# Nanobody mutations against a CdiI immunity protein

Target, a CdiI immunity protein domain-containing protein from Gammaproteobacteria: MKDFINIHDYIISSEIVGDWDGQEEEVTDRINSMIHQAYNMFPEDVSTESAEKLFDELWAAVAGQEFVIEAEYDELESWLDTFVRQKLDEIEYD

Starting nanobody, numbered sequentially like the target: QVQLQESGGGLVQAGGSLRLSCAASGSLFNVRWMGWYRQAPGKEREFVAAIFSDGSTLYADSVKGRFTISRDNAKNTVYLQMNSLKPEDTAVYYCAVFILLGGLYLYWGQGTQVTVSS

Predicted complex (target, then binder):
Amino acid sequence: MKDFINIHDYIISSEIVGDWDGQEEEVTDRINSMIHQAYNMFPEDVSTESAEKLFDELWAAVAGQEFVIEAEYDELESWLDTFVRQKLDEIEYD
Amino acid sequence: QVQLQESGGGLVQAGGSLRLSCAASGSLFNVRWMGWYRQAPGKEREFVAAIFSDGSTLYADSVKGRFTISRDNAKNTVYLQMNSLKPEDTAVYYCAVFILLGGLYLYWGQGTQVTVSS
């Protein structure tokens, strides 16, 4: 088992997502699902630096954004799949 | 605890420029990125720009080529240079700081108003 990052550092609680007018657990569950999906898409040899950068960019893209709660689950999953594939493609030629 | 203080907002004519500043203070350990978001009345908050710890940047498509984000690491201050401003850029602009230290922490500023008149 190879851990290029500690995924537990990225799993969040509802207190972290801010005020979502009672939807904090749903937003939390959706973000944590996205973190797990991205983690599972990483190749085993991805560097810690590259994985952390992808998570940093993911958070910048979703911070405070209502599409996280408003999208259907399959739409969110598809958006994330595209995001992660694009970012992984950017690092393959380095 | 992290405090963010935005400044530099105001009223400007279309085609003009403004420079926003955000000074961060407090427990600034392992800052992953600092960025700018904006929210116009009746609209959702949207991403504008971010600068990451490695110095790389990310911009929303609507501002690419017009806005430039930069950071002064010694002052823990992030800047947003806004050129070629349009009425649709009118919004409250919020600074954000993202920290990873035994967990994720996202801090927001109070916002600064930018108004672009036609």

All structures and outcomes described here are computed, not measured.

## Trial 1: S to R at position 56, L to Y at 104

Binder S56 (CDR2) hydrogen-bonds to target K53, and binder L104 (CDR3) rests against target Y10, I12 and W59. The pair is predicted to be neutral. Y104 keeps the same partners, while R56 forms a salt bridge with target E57 but nears the like-charged K53, effects that may cancel. Only improvements carry forward, so the starting design remains the running best.

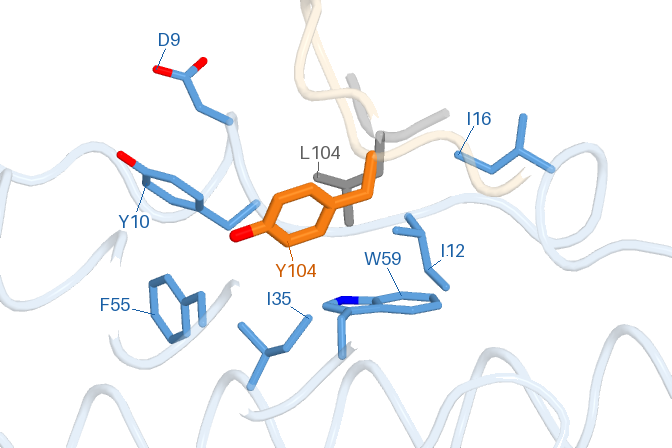
L to Y at position 104 near target Y10, I12 and W59, with the old side chain gray, the new orange and target residues blue. Only one of the repeated predictions is pictured each time, with dashes for its possible hydrogen bonds; only those that persist from model to model count as bonds in the text.

## Trial 2: R to T at position 32, L to K at 100

Binder R32 (CDR1) forms salt bridges with target E52 and D56, and binder L100 (CDR3) lies against target D9 and Y10. These mutations are expected to hurt. T32 only grazes D56. K100 pairs with that aspartate instead, apparently too little to replace the lost bridges and packing.

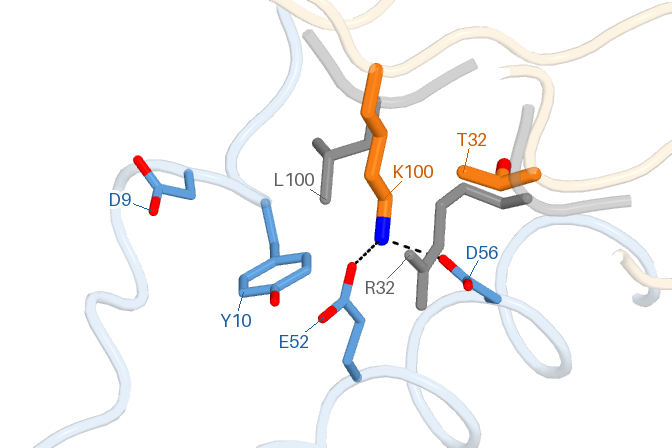
R to T at position 32 and L to K at 100, with target D9, Y10, E52 and D56.

## Trial 3: W to F at position 33, D to S at 54, L to R at 100, L to T at 104

Binder W33 (CDR1) contacts target D56, W59 and A60 and hydrogen-bonds to the D56 backbone. Binder D54 (CDR2) pairs with target K53, while the two leucines flank target Y10. The variant underperforms in silico. R100 bridges to target E52 and D56, and T104 trades target Y10 for I16. However, F33 lacks the indole hydrogen-bond donor and S54 loses K53, which may outweigh the gains.

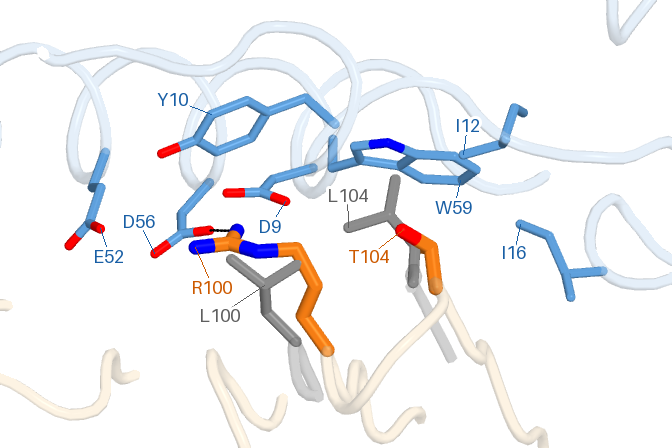
L to R at position 100 and L to T at 104, with target Y10, I16, E52 and D56.

## Trial 4: F to L at position 98, L to N at 100

Binder F98 (CDR3) leans on target W59, and binder L100 on target D9 and Y10. The change is predicted to be neutral and is not kept. L98 still reaches W59, while N100 has no stable partner, suggesting that the leucine at 100 contributes little.

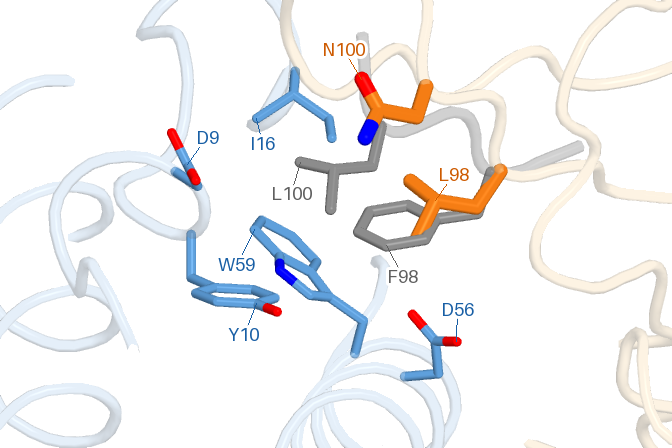
F to L at position 98 and L to N at 100, with target D9, Y10 and W59.

## Trial 5: F to L at position 52, F to Y at 98

Binder F52 (CDR2) spans target K53, D56, E57 and A60, and binder F98 touches target W59. The pair is predicted to be deleterious. Y98 adds contact with D56, but L52 no longer reaches A60. A flat ring may cover this helix better than a branched side chain.

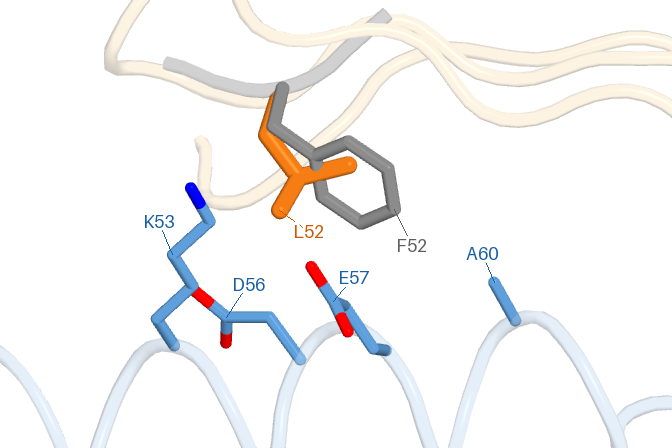
F to L at position 52, with target K53, D56, E57 and A60.

## Trial 6: L to I at position 28, S to R at 56, L to W at 58, L to R at 100

Binder L28 (CDR1) and L58 (CDR2) have no stable partners. Binder S56 bonds to target K53, and L100 touches target D9 and Y10. The combination outperforms in silico and becomes the running best. R56 bridges to target E57, and R100 to target D9 and E52 while retaining Y10. W58 meets target E57, F83 and K87, and I28 stays unengaged. Positive charge plausibly suits this acidic surface, although no single mutation can be credited.

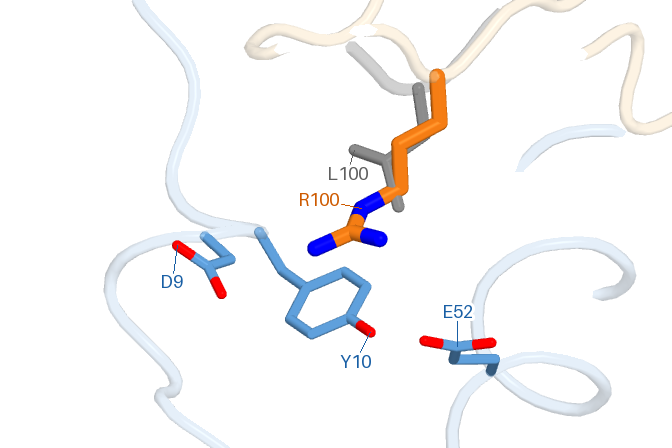
L to R at position 100, with target D9, Y10 and E52.

## Trial 7: F to N at position 52, L to Y at 104

Binder F52 now covers target D56, E57 and A60, and binder L104 contacts target Y10, I12 and I16. The mutations are expected to hurt badly, and no reliable bound structure emerges. Because Y104 appears tolerated in trial 1, replacing the ring at 52 with a small polar group is the likelier cause.

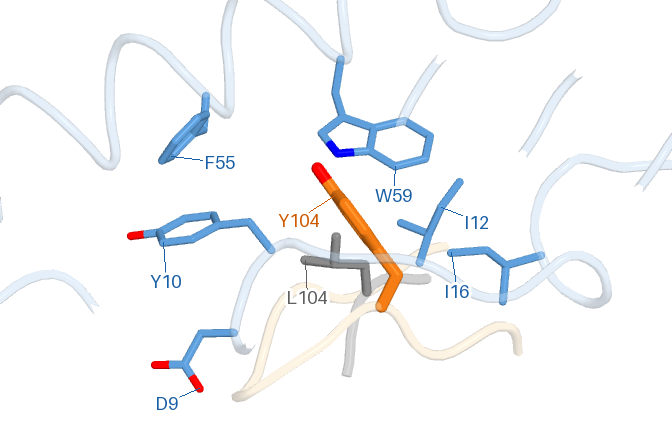
L to Y at position 104, with target Y10, I12, I16 and W59.

## Trial 8: W to K at position 33, R to W at 100

Binder W33 sits on target D56, W59 and A60, and binder R100 pairs with target D9 and E52. This variant is predicted to be strongly deleterious, with an uncertain binding mode. Losing either the indole's broad surface or the arginine's charge could be responsible.

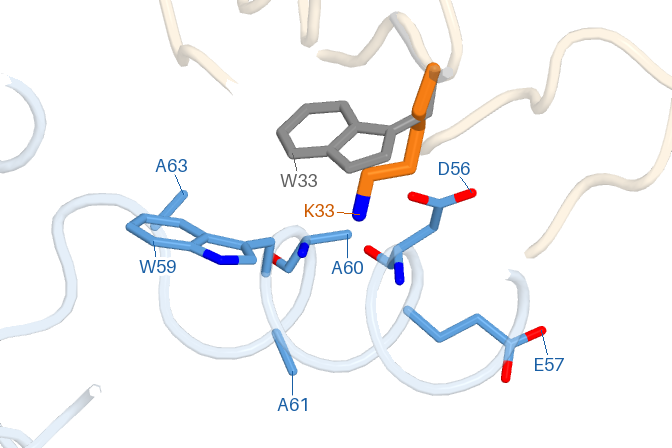
W to K at position 33, overlaid on the earlier design's pose, with target D56, W59 and A60.

## Trial 9: W to S at position 58, L to Y at 104

Binder W58 lies against target E57, F83 and K87, and binder L104 against target Y10, I12 and I16. The pair is expected to help, and both mutations enter the running best. S58 only brushes E57 and K87, while Y104 contacts target Y10 and W59. Tyrosine may suit these aromatic neighbors, and the tryptophan's bulk may be a burden despite its contacts.

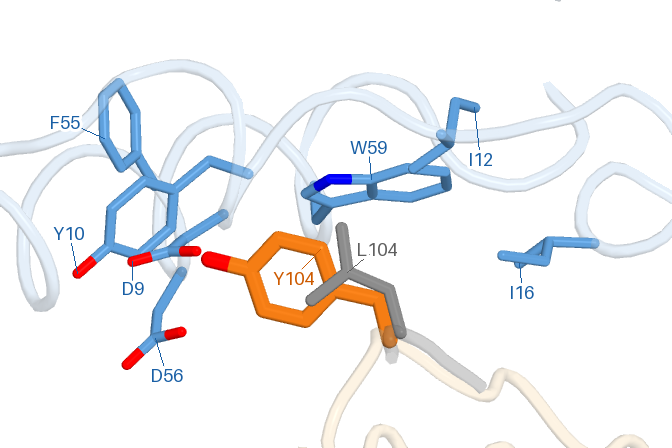
L to Y at position 104, with target Y10, I12, I16 and W59.

## Trial 10: R to K at position 32, S to W at 58

Binder R32 forms a salt bridge with target D56, and binder S58 lightly touches target E57 and K87. The variant underperforms in silico by a wide margin. W58 regains its earlier contacts, while K32 touches D56 without the bridge. Lysine's shorter reach may matter, as may the restored bulk at 58.

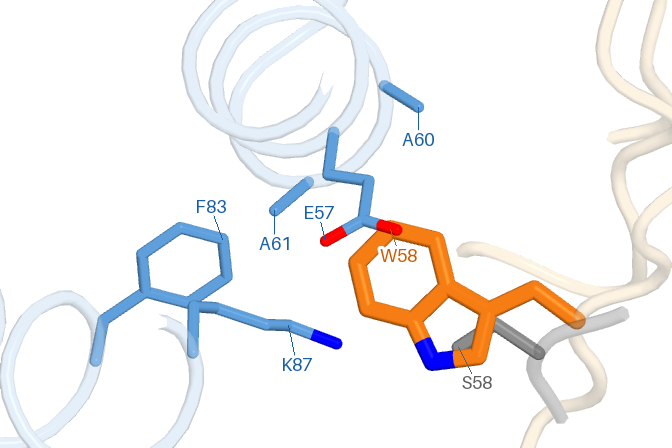
S to W at position 58, with target E57, F83 and K87.

## Trial 11: R to K at position 32, D to P at 54, R to K at 100, L to A at 106

Binder R32 and D54 pair with target D56 and K53, respectively. Binder R100 bonds to the backbone of target D9 and rests on Y10, while binder L106 (CDR3) grazes target I16 and A63. The set is predicted to be strongly deleterious and yields no trustworthy complex. Lysine cannot reproduce arginine's hydrogen-bond geometry, and proline removes a charge and constrains the loop, so several causes are possible.

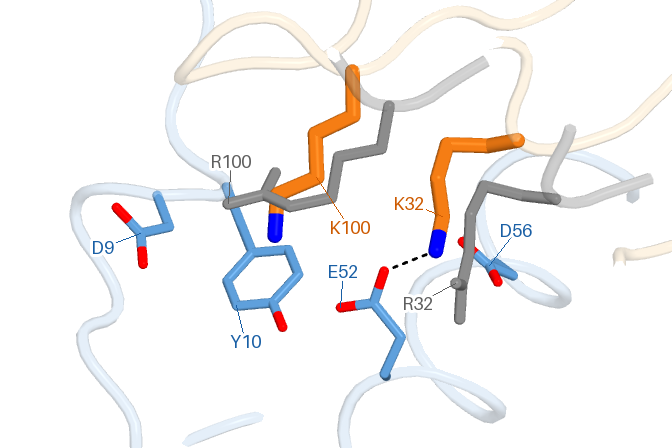
R to K at positions 32 and 100, with target D9, Y10, E52 and D56.

## Trial 12: S to W at position 58, L to A at 106

Both binder residues make only light contact, S58 with target E57 and K87, and L106 with target I16 and A63. A large deleterious effect is predicted, and the nanobody cannot be placed reliably. Such faint contacts do not explain it. W58 may crowd the interface, or L106 may support CDR3.

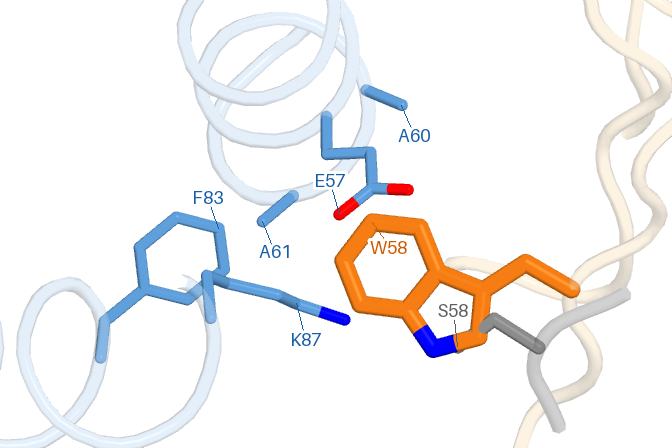
S to W at position 58, with target E57, F83 and K87.

## Trial 13: L to D at position 101, Y to R at 105

Neither binder L101 nor Y105, both in CDR3, consistently touches the target. The mutations are predicted to be beneficial and join the running best. The new residues also lack stable partners, so contacts do not explain the gain. An effect on loop shape is possible.

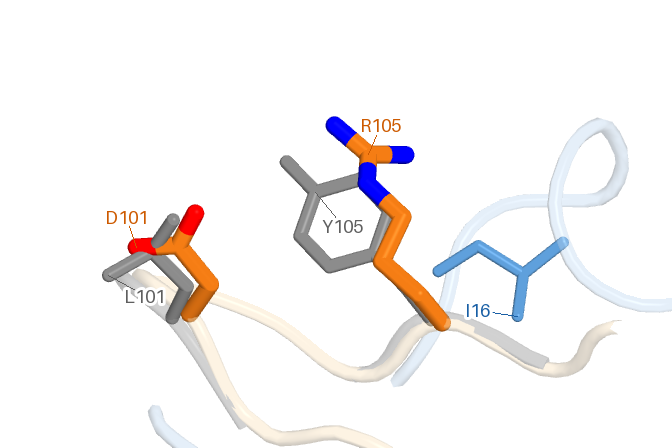
L to D at position 101 and Y to R at 105, with target I16.

## Trial 14: W to G at position 33, Y to W at 104

Binder W33 now covers target D56, W59, A60 and A63, and binder Y104 meets target Y10 and W59. The pair is expected to hurt severely, leaving the binding mode unresolved. Glycine probably leaves a gap at the heart of the interface, obscuring any effect of W104.

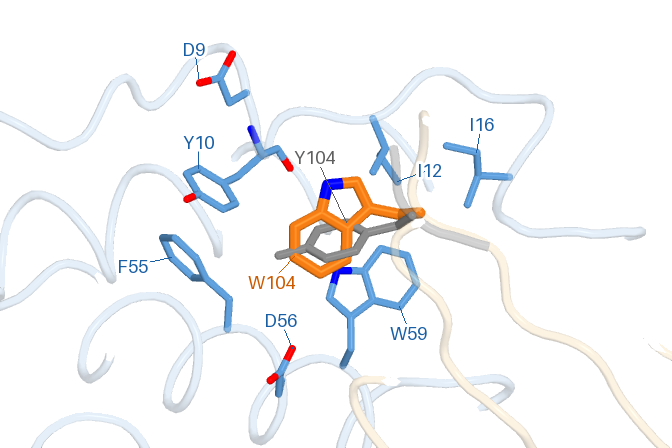
Y to W at position 104, overlaid on the earlier design's pose, with target Y10 and W59.

## Trial 15: R to S at position 56, Y to L at 104

Binder R56 pairs with target E57, and binder Y104 contacts target Y10 and W59. Restoring the starting residues underperforms in silico. S56 bonds to target K53 again and L104 adds target I12, but the E57 bridge and binder contacts with target A63 from W33 and L106 disappear. Since the opposite swap is neutral in trial 1, this pair's value seems to depend on the surrounding sequence.

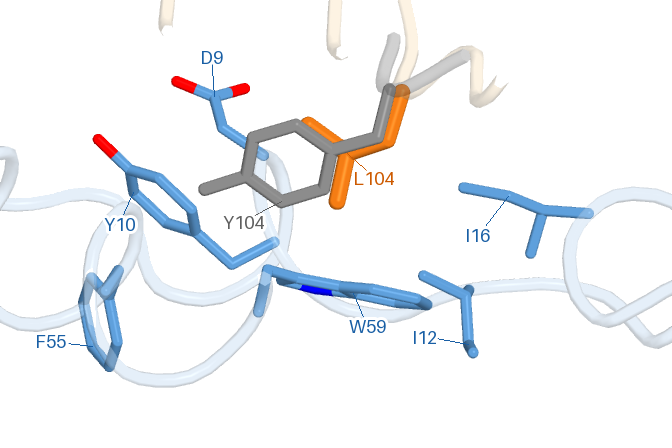
Y to L at position 104, with target Y10, I12 and W59.

## Trial 16: D to R at position 54, Y to N at 104

Binder D54 forms a salt bridge with target K53, and binder Y104 rests on target Y10 and W59. These mutations are predicted to be strongly deleterious, giving no dependable structure for the complex. R54 would likely repel K53, and N104 offers little surface to the aromatic residues.

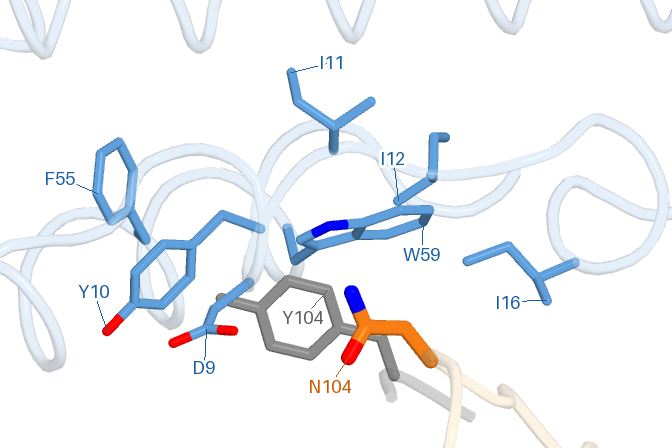
Y to N at position 104, with target Y10 and W59.

## Trial 17: R to T at position 32, R to Y at 56

Binder R32 and R56 pair with target D56 and E57, respectively. The variant falls far short of the running best in silico, and its placement is uncertain. Removing both positive charges probably leaves these acidic residues without partners.

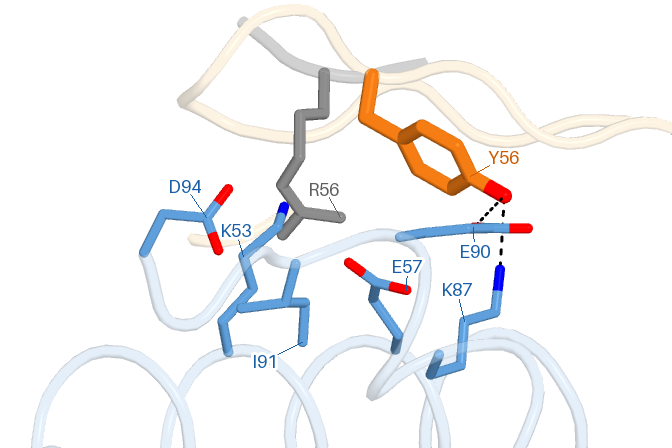
R to Y at position 56, with target K53, E57 and K87.

## Overall best design and target preferences

The overall best is the trial 13 design, which far outperforms the start in silico and has a confidently modelled interface. It carries I28, R56, S58, R100, D101, Y104 and R105.

Final sequence: QVQLQESGGGLVQAGGSLRLSCAASGSIFNVRWMGWYRQAPGKEREFVAAIFSDGRTSYADSVKGRFTISRDNAKNTVYLQMNSLKPEDTAVYYCAVFIRDGGYRLYWGQGTQVTVSS

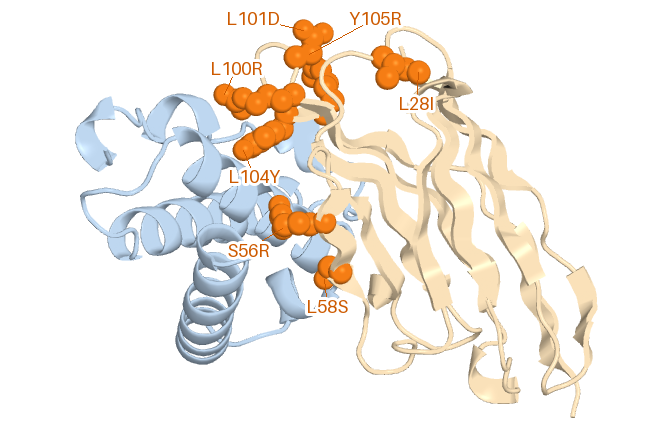
The final complex, with the target pale blue, the binder pale orange and side chains that differ from the start as orange spheres.

The predictions favor an aromatic core edged by matched charges, though every trial combines mutations and individual roles are inferred. Binder W33 and F52 cover the target helix from D56 to A60, while binder Y104 meets target Y10 and W59. Binder position 98 also touches W59 and appears to accept leucine. Unmutated framework residues Y37, F47, R45 and W108 extend the interface across target A60, A63 and Q65.

Around this core, the predictions favor binder arginines at 32, 56 and 100, facing target D56, E57 and D9/Y10, respectively, and aspartate at 54, facing target K53. Serine is preferred to tryptophan at binder position 58, where it hydrogen-bonds to target K87 in the final model. The predictions argue against shrinking the aromatics at binder positions 33, 52 and 104, replacing R32 even with lysine, or placing a positive charge at 54.